# A minibinder against the PC4 C-terminal domain protein of Bacillota

The surface this binder covers is made of an α-helix, the short tail that follows it and the edge of the neighboring β-strands. It belongs to a transcriptional coactivator p15 (PC4) C-terminal domain-containing protein from Bacillota, and the sequence used here may be a single domain of that protein. The binder has 76 residues and meets the target mainly through its first and third helices.

Target sequence: MKDFSYEVTERIAVISRSADGKNTLELNRISYNGRPAKLDLRRWSREPGEEPRMHKGITLTDEEAAELGSVLVENRII

Starting binder: MDRAIIALIRFYIRLLARRPGLSPDQRRRLARLLDRIVRLVDRYERARGLSAGERERFRREIRRGLRDARRVAFGD

Predicted structure:
Amino acid sequence: MKDFSYEVTERIAVISRSADGKNTLELNRISYNGRPAKLDLRRWSREPGEEPRMHKGITLTDEEAAELGSVLVENRII
Amino acid sequence: MDRAIIALIRFYIRLLARRPGLSPDQRRRLARLLDRIVRLVDRYERARGLSAGERERFRREIRRGLRDARRVAFGD
């Protein structure tokens, strides 16, 4: 339990992408350290031929994400 | 700009579609509502030359559909 690990169990959406494609904001399901997967809204970077690297983000429960979706609708953001 | 909004709408559709704990009837109702919304989003994404009013009408209809789908997914 000393090592950090993660597994992307589902790729859901790329929310935004930088012009060179190297930096993204993504929504995925991620299992951290073998724990049950949660929604994960997070920035990522990659260089060609290398594994993507995690940056700042937040995990969300399905309930939190559903509430966020409702807020976006009610405020006409979508 | 519209690309980001469409991505957010598609995300919310997927989230509602995966809602657990629905009866078979509720799941069928939700599926029909979400299918209709997906078709609206597809038409909006493909449309060219829309006026500002036409774009707002699409968005308003999509939001109405999403509110209806949320009520099925969470309200009953």
């Amino acid at each position: 339990m000393k090592d950090f690990s993660y597994e992307v169990t589902e790729r859901i959406a790329v929310i935004s992408r930088s012009a060179d494609g190297k930096n993204t904001l993504e929504l995925n399901r991620i299992s951290y350290n073998g724990r049950p997967a949660k929604l994960d809204l997070r920035r990522w970077s990659r260089e060609p031929g290398e594994e993507p690297r995690m940056h700042k983000g937040i995990t969300l429960t399905d309930e939190e994400a559903a509430e966020l979706g409702s807020v976006l609708v009610e405020n006409r953001i979508i | 700009m519209d690309r980001a909004i469409i991505a957010l709408i598609r995300f919310y559709i997927r989230l509602l579609a995966r809602r657990p704990g629905l009866s078979p009837d509720q799941r069928r109702r939700l599926a029909r509502l979400l299918d209709r919304i997906v078709r609206l989003v597809d038409r909006y994404e493909r449309a060219r030359g829309l006026s500002a009013g036409e774009r707002e009408r699409f968005r308003r209809e999509i939001r109405r559909g999403l509110r209806d789908a949320r009520r099925v997914a969470f309200g009953d």

The target's helix presents small residues (A65, A66, G69, S70) and V73, with acidic E63 and E67 alongside. Its tail runs from R76 to I78, and its strands contribute E10, L27 and R29. All structures here are computed, so every effect on binding is a prediction and none is a measurement. Each step makes a substitution in the binder and compares it with the baseline, the best design up to that point.

## Along the target's helix and its borders

The predicted outcome for Y12F, with the starting design as baseline, is a large loss. Binder Y12, in helix 1, lies against target G69 and V73, where the glycine leaves room for a ring to approach the backbone. Phenylalanine keeps that ring, yet the variant cannot be placed reliably on the target. This points to the hydroxyl, although the starting contacts do not show what it contributes.

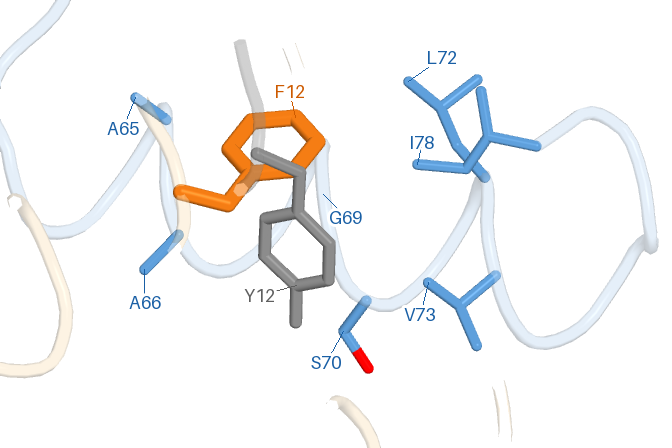
Y12F near target G69, V73 and I78, with the old side chain in gray, the new one in orange and target residues in blue. In every panel, a dashed line is a polar contact in that particular model; the text follows the consensus of the predictions, so the two can differ.

F11M yields a binder predicted to be equivalent to the baseline, and it is not kept. Methionine rests on target L27 in the strands, as phenylalanine does, while binder L15 trades target A66 for L39. A flexible hydrophobic side chain can apparently stand in for the ring here.

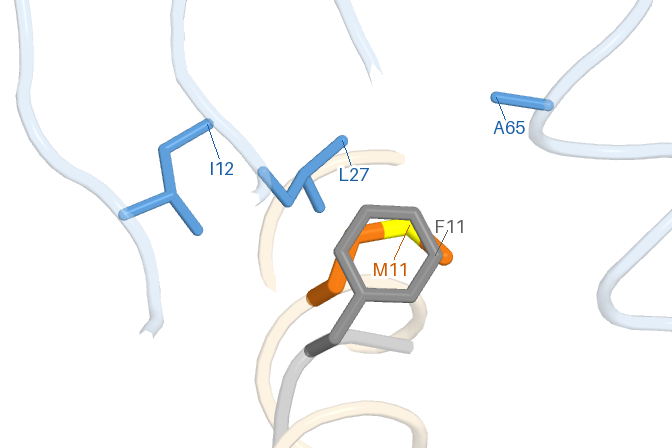
F11M with target I12, L27 and A65.

The expected effect of R70D on affinity is detrimental. Binder R70, in helix 3, forms a salt bridge with target E67 and leans on S70, whereas the aspartate variant has no dependable modeled position. Aspartate is much shorter and would bring a negative charge toward E67, so lost reach and repulsion are both plausible causes.

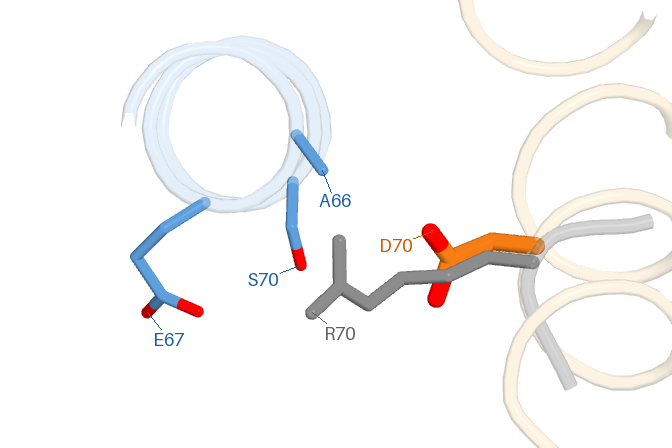
R70D beside target A66, E67 and S70.

For the Y12L variant, we'd expect binding to be far weaker than the baseline's. The tyrosine's contact with target G69 and V73 gives way to an uncertain placement of the binder. Leucine is hydrophobic but has neither a flat ring nor a hydroxyl, which suggests that nonpolar bulk alone does not satisfy this site.

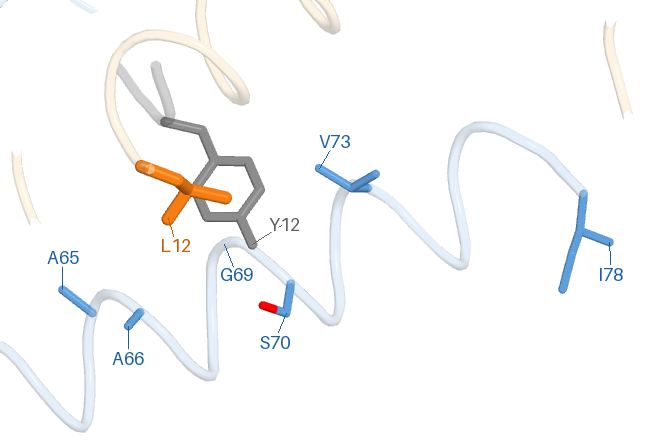
Y12L with target A66, G69, S70 and V73.

L8R comes out as a large predicted loss against the baseline. Binder L8, in helix 1, sits against I78 at the end of the target's tail, and with arginine in its place no trustworthy complex emerges. The likely cost is that of forcing a charged group into a hydrocarbon contact.

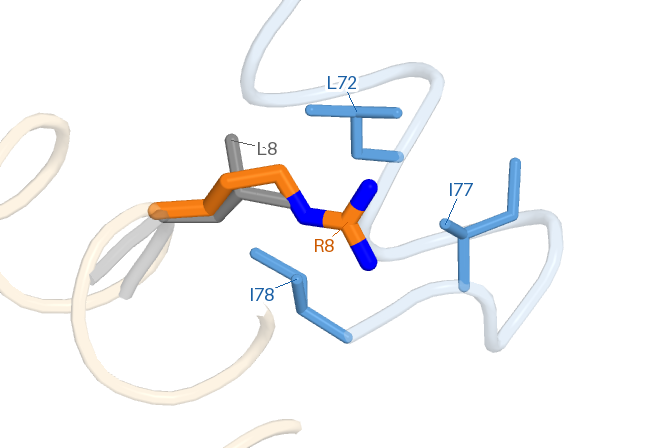
L8R, with the variant laid onto the earlier design's pose, near target L72, I77 and I78.

R63Y, applied to this binder, yields a much looser binder in the prediction. From helix 3, binder R63 lies along target V73, R76 and I78 and hydrogen-bonds to the I78 backbone. Tyrosine would remove the close approach of like charges with target R76, but the variant finds no convincing fit. Arginine's long, flexible chain and hydrogen-bonding tip seem to be worth more than that repulsion costs.

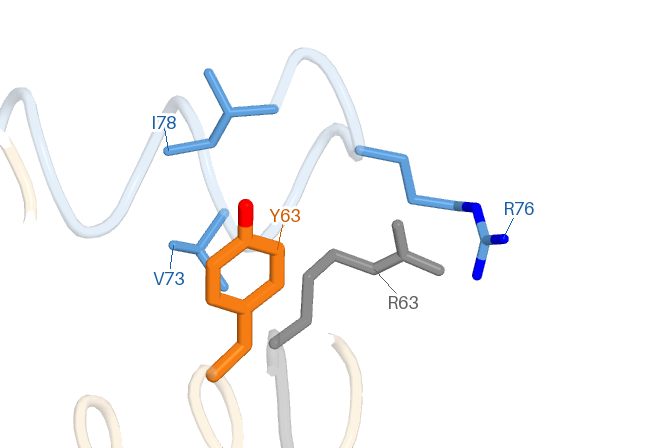
R63Y with target V73, R76 and I78.

The predicted effect of Y12I on affinity is strongly detrimental. Where tyrosine covers target G69 and V73, isoleucine leaves the binding geometry unresolved. Its branching near the backbone may fit poorly, but the simpler reading is the feature it shares with phenylalanine and leucine, the lack of a hydroxyl. The starting design remains the baseline.

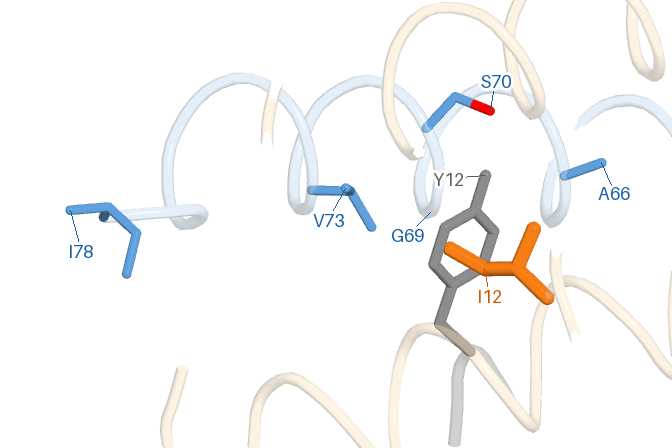
Y12I near target G69, S70, V73 and I78.

## Around target A66 and V73

With R70Y, we'd expect binding to be stronger than the baseline's, and this variant becomes the new baseline. Tyrosine replaces the salt bridge to target E67 with a hydrogen bond and stays in contact with S70. Elsewhere, binder R59 settles against target I78, while binder L8 loses its contact with I78 and binder R18 its salt bridge with target E10.

Set beside R70D, this suggests that position 70 does not need a positive charge. What seems to suit it is a side chain long enough to cover target S70 and donate a hydrogen bond to E67.

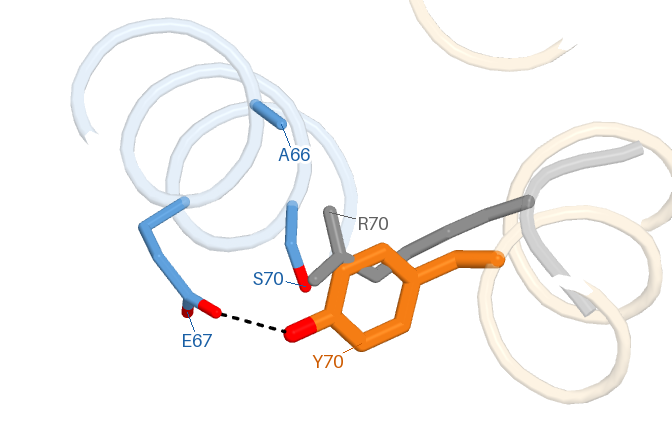
R70Y with target A66, E67 and S70.

The modeled outcome for L15I, relative to the R70Y baseline, is a loss. Leucine at this helix 1 position spans target D62, A65 and A66, while isoleucine keeps A66 and turns toward target L39. Binder F11 picks up target A65 and binder R18 regains its salt bridge with E10, but binder L8 leaves target I15 and binder R59 comes off the side chain of I78. Since leucine and isoleucine are isomers, shape is the probable cause: branching closer to the backbone covers the start of the target's helix less well.

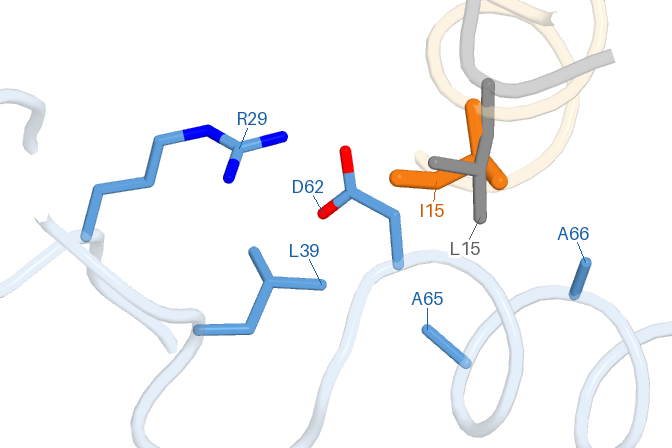
L15I among target L39, D62, A65 and A66.

L66M is predicted to give a looser binder than the baseline. Both side chains reach target V73 from helix 3, so the direct contact does not explain the drop. Around it, binder Y12 moves its hydrogen bond from the backbone of target S70 to that of A66, binder Y70 gains contact with A66, and binder R59 again draws away from I78. The more flexible methionine may let the binder sit slightly differently. Leucine stays.

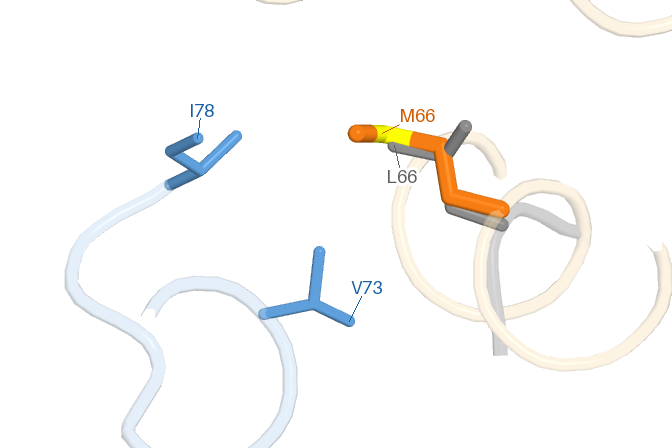
L66M next to target V73 and I78.

The expected effect of L16Y on affinity is beneficial, and the substitution joins R70Y in the baseline. Binder L16, in helix 1, has no persistent contact with the target, and tyrosine only grazes target A66. The clearer changes are in its neighbors. Binder F11 and Y12 both come to rest on target A65, and Y12 hydrogen-bonds to the A65 backbone, giving up its contact with A66 and its bond to the S70 backbone. The gain may therefore be indirect, with the larger residue adjusting how helix 1 is seated.

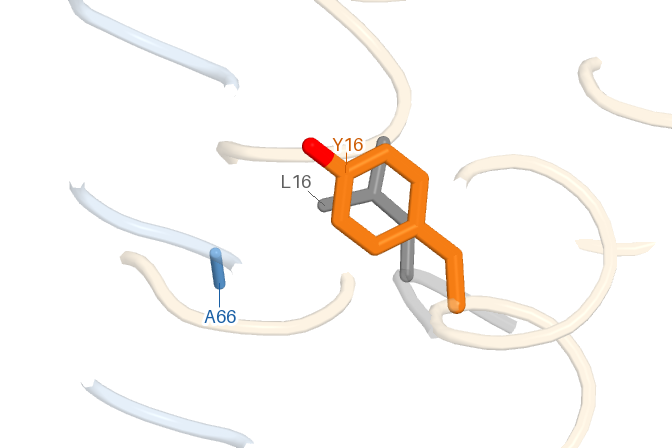
L16Y beside target A66.

## The edge of the target's strands

For the R14M variant, we'd expect binding on par with the baseline's, so it is not adopted. Binder R14 forms a salt bridge with target E10 in the starting design, but in the current baseline it only brushes target E10 and I12. Methionine makes no lasting contact at all. Removing so marginal an interaction appears to cost little.

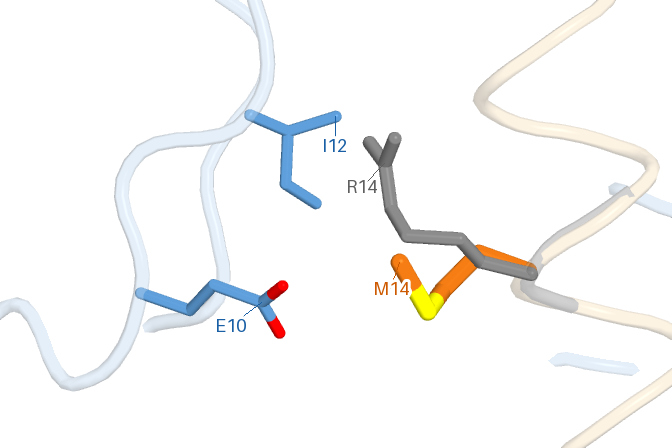
R14M near target E10 and I12.

The predicted outcome for A4E is a wash, and alanine is retained. Near the start of helix 1, binder A4 just reaches target I15, and the longer glutamate lies against it more fully. Any benefit may be offset by having a charge beside a nonpolar residue, or this peripheral contact may simply matter little.

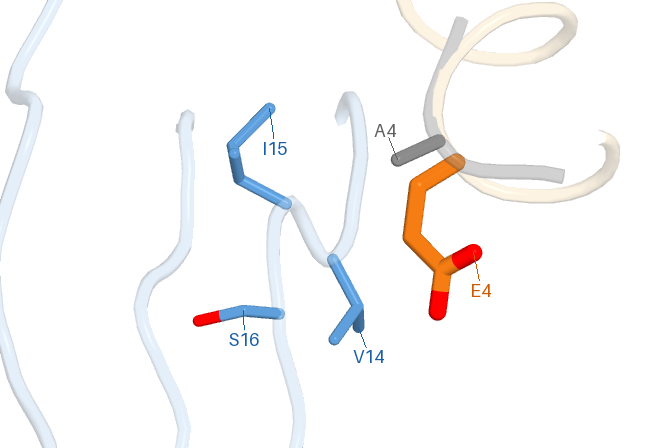
A4E with target V14, I15 and S16.

A7W yields a tighter binder in the prediction and is carried forward with L16Y/R70Y. Alanine, in helix 1, makes only glancing contact with target A13, whereas tryptophan spreads over target I12 and A13. Binder Y16 also closes onto target A66 and binder R18 onto R29, although binder F11 lets go of A65. The broad indole ring probably helps by burying nonpolar strand surface that a methyl group leaves uncovered.

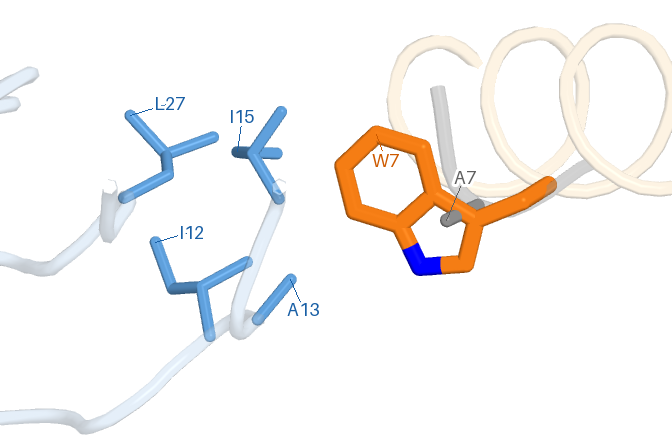
A7W with target I12, A13, I15 and L27.

## The middle of binder helix 1

On the A7W/L16Y/R70Y baseline, the expected effect of Y12F is strongly detrimental. Here the variant can be placed on the target, so the change can be traced. Tyrosine lies against target A65 and G69 and hydrogen-bonds to the backbone of both. Phenylalanine cannot make those bonds with its side chain and shifts toward target L72 and I78, keeping G69. Binder R18 also loses its salt bridge with target E10, and binder F74 its contact with D62.

New hydrophobic contacts do not make up for the hydroxyl, which appears to anchor the ring to the target's helix. That reading fits every replacement tried at this position.

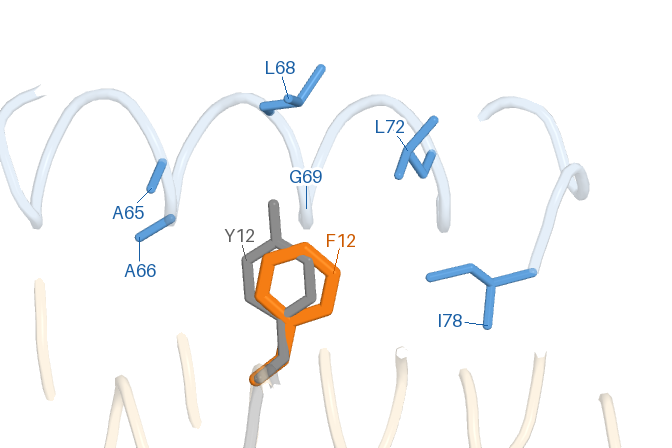
Y12F with target A65, G69, L72 and I78.

For the F11A variant, we'd expect binding to be far weaker than the baseline's. Binder F11 now nestles among target I12, L27 and L39, and alanine retains only a faint contact with L27. Binder W7 extends to target V14 and binder R14 gains a hydrogen bond to the backbone of target I12, but these do not compensate. Given that methionine is tolerated in the starting design, the position probably needs hydrophobic volume more than an aromatic ring as such.

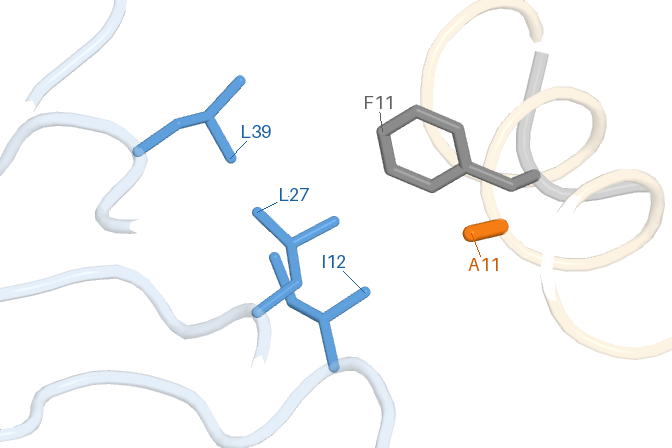
F11A with target I12, L27 and L39.

## The whole interface

The best design overall is A7W/L16Y/R70Y. It is predicted to bind far better than the starting design, and its interface is modeled with confidence.

Final binder: MDRAIIWLIRFYIRLYARRPGLSPDQRRRLARLLDRIVRLVDRYERARGLSAGERERFRREIRRGLRDAYRVAFGD

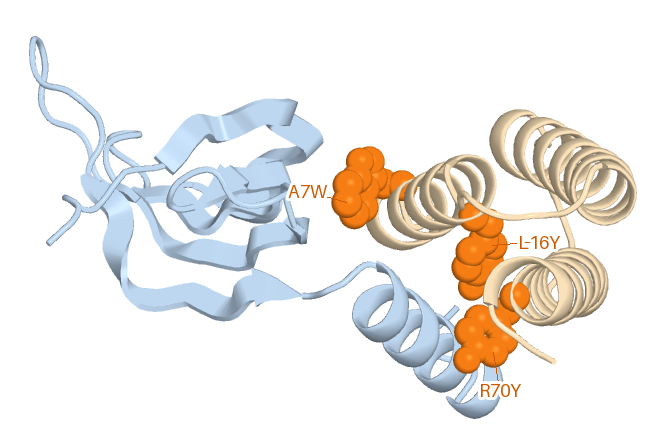
The whole final complex, with the target in pale blue, the binder in pale orange and the side chains that differ from the start as orange spheres.

Against the target's helix, the predictions favor tyrosine at binder position 12, with its ring over target A65 and G69 and its hydroxyl available to the backbone. They favor leucine over isoleucine at 15 and over methionine at 66, tyrosine over leucine at 16, and at 70 a long hydrogen-bond donor for target E67, with tyrosine the best of those tried.

On the strands, they favor large nonpolar side chains: tryptophan at binder position 7 over target I12 and A13, and phenylalanine at 11, where methionine may also serve. At the tail, they favor leucine at binder position 8 against target I78, and arginine at 63 despite the nearby target R76. Binder positions 4 and 14 look permissive, on one substitution each. The modeled salt bridges from binder R18, R19 and R67 to target E10, E63 and E74 are not tested directly.

The changes the predictions most strongly disfavor are removing the hydroxyl at binder position 12, shrinking 11 to alanine, putting arginine at 8 and exchanging the arginine at 63 for tyrosine. A short acidic side chain at 70, facing target E67, is also best avoided.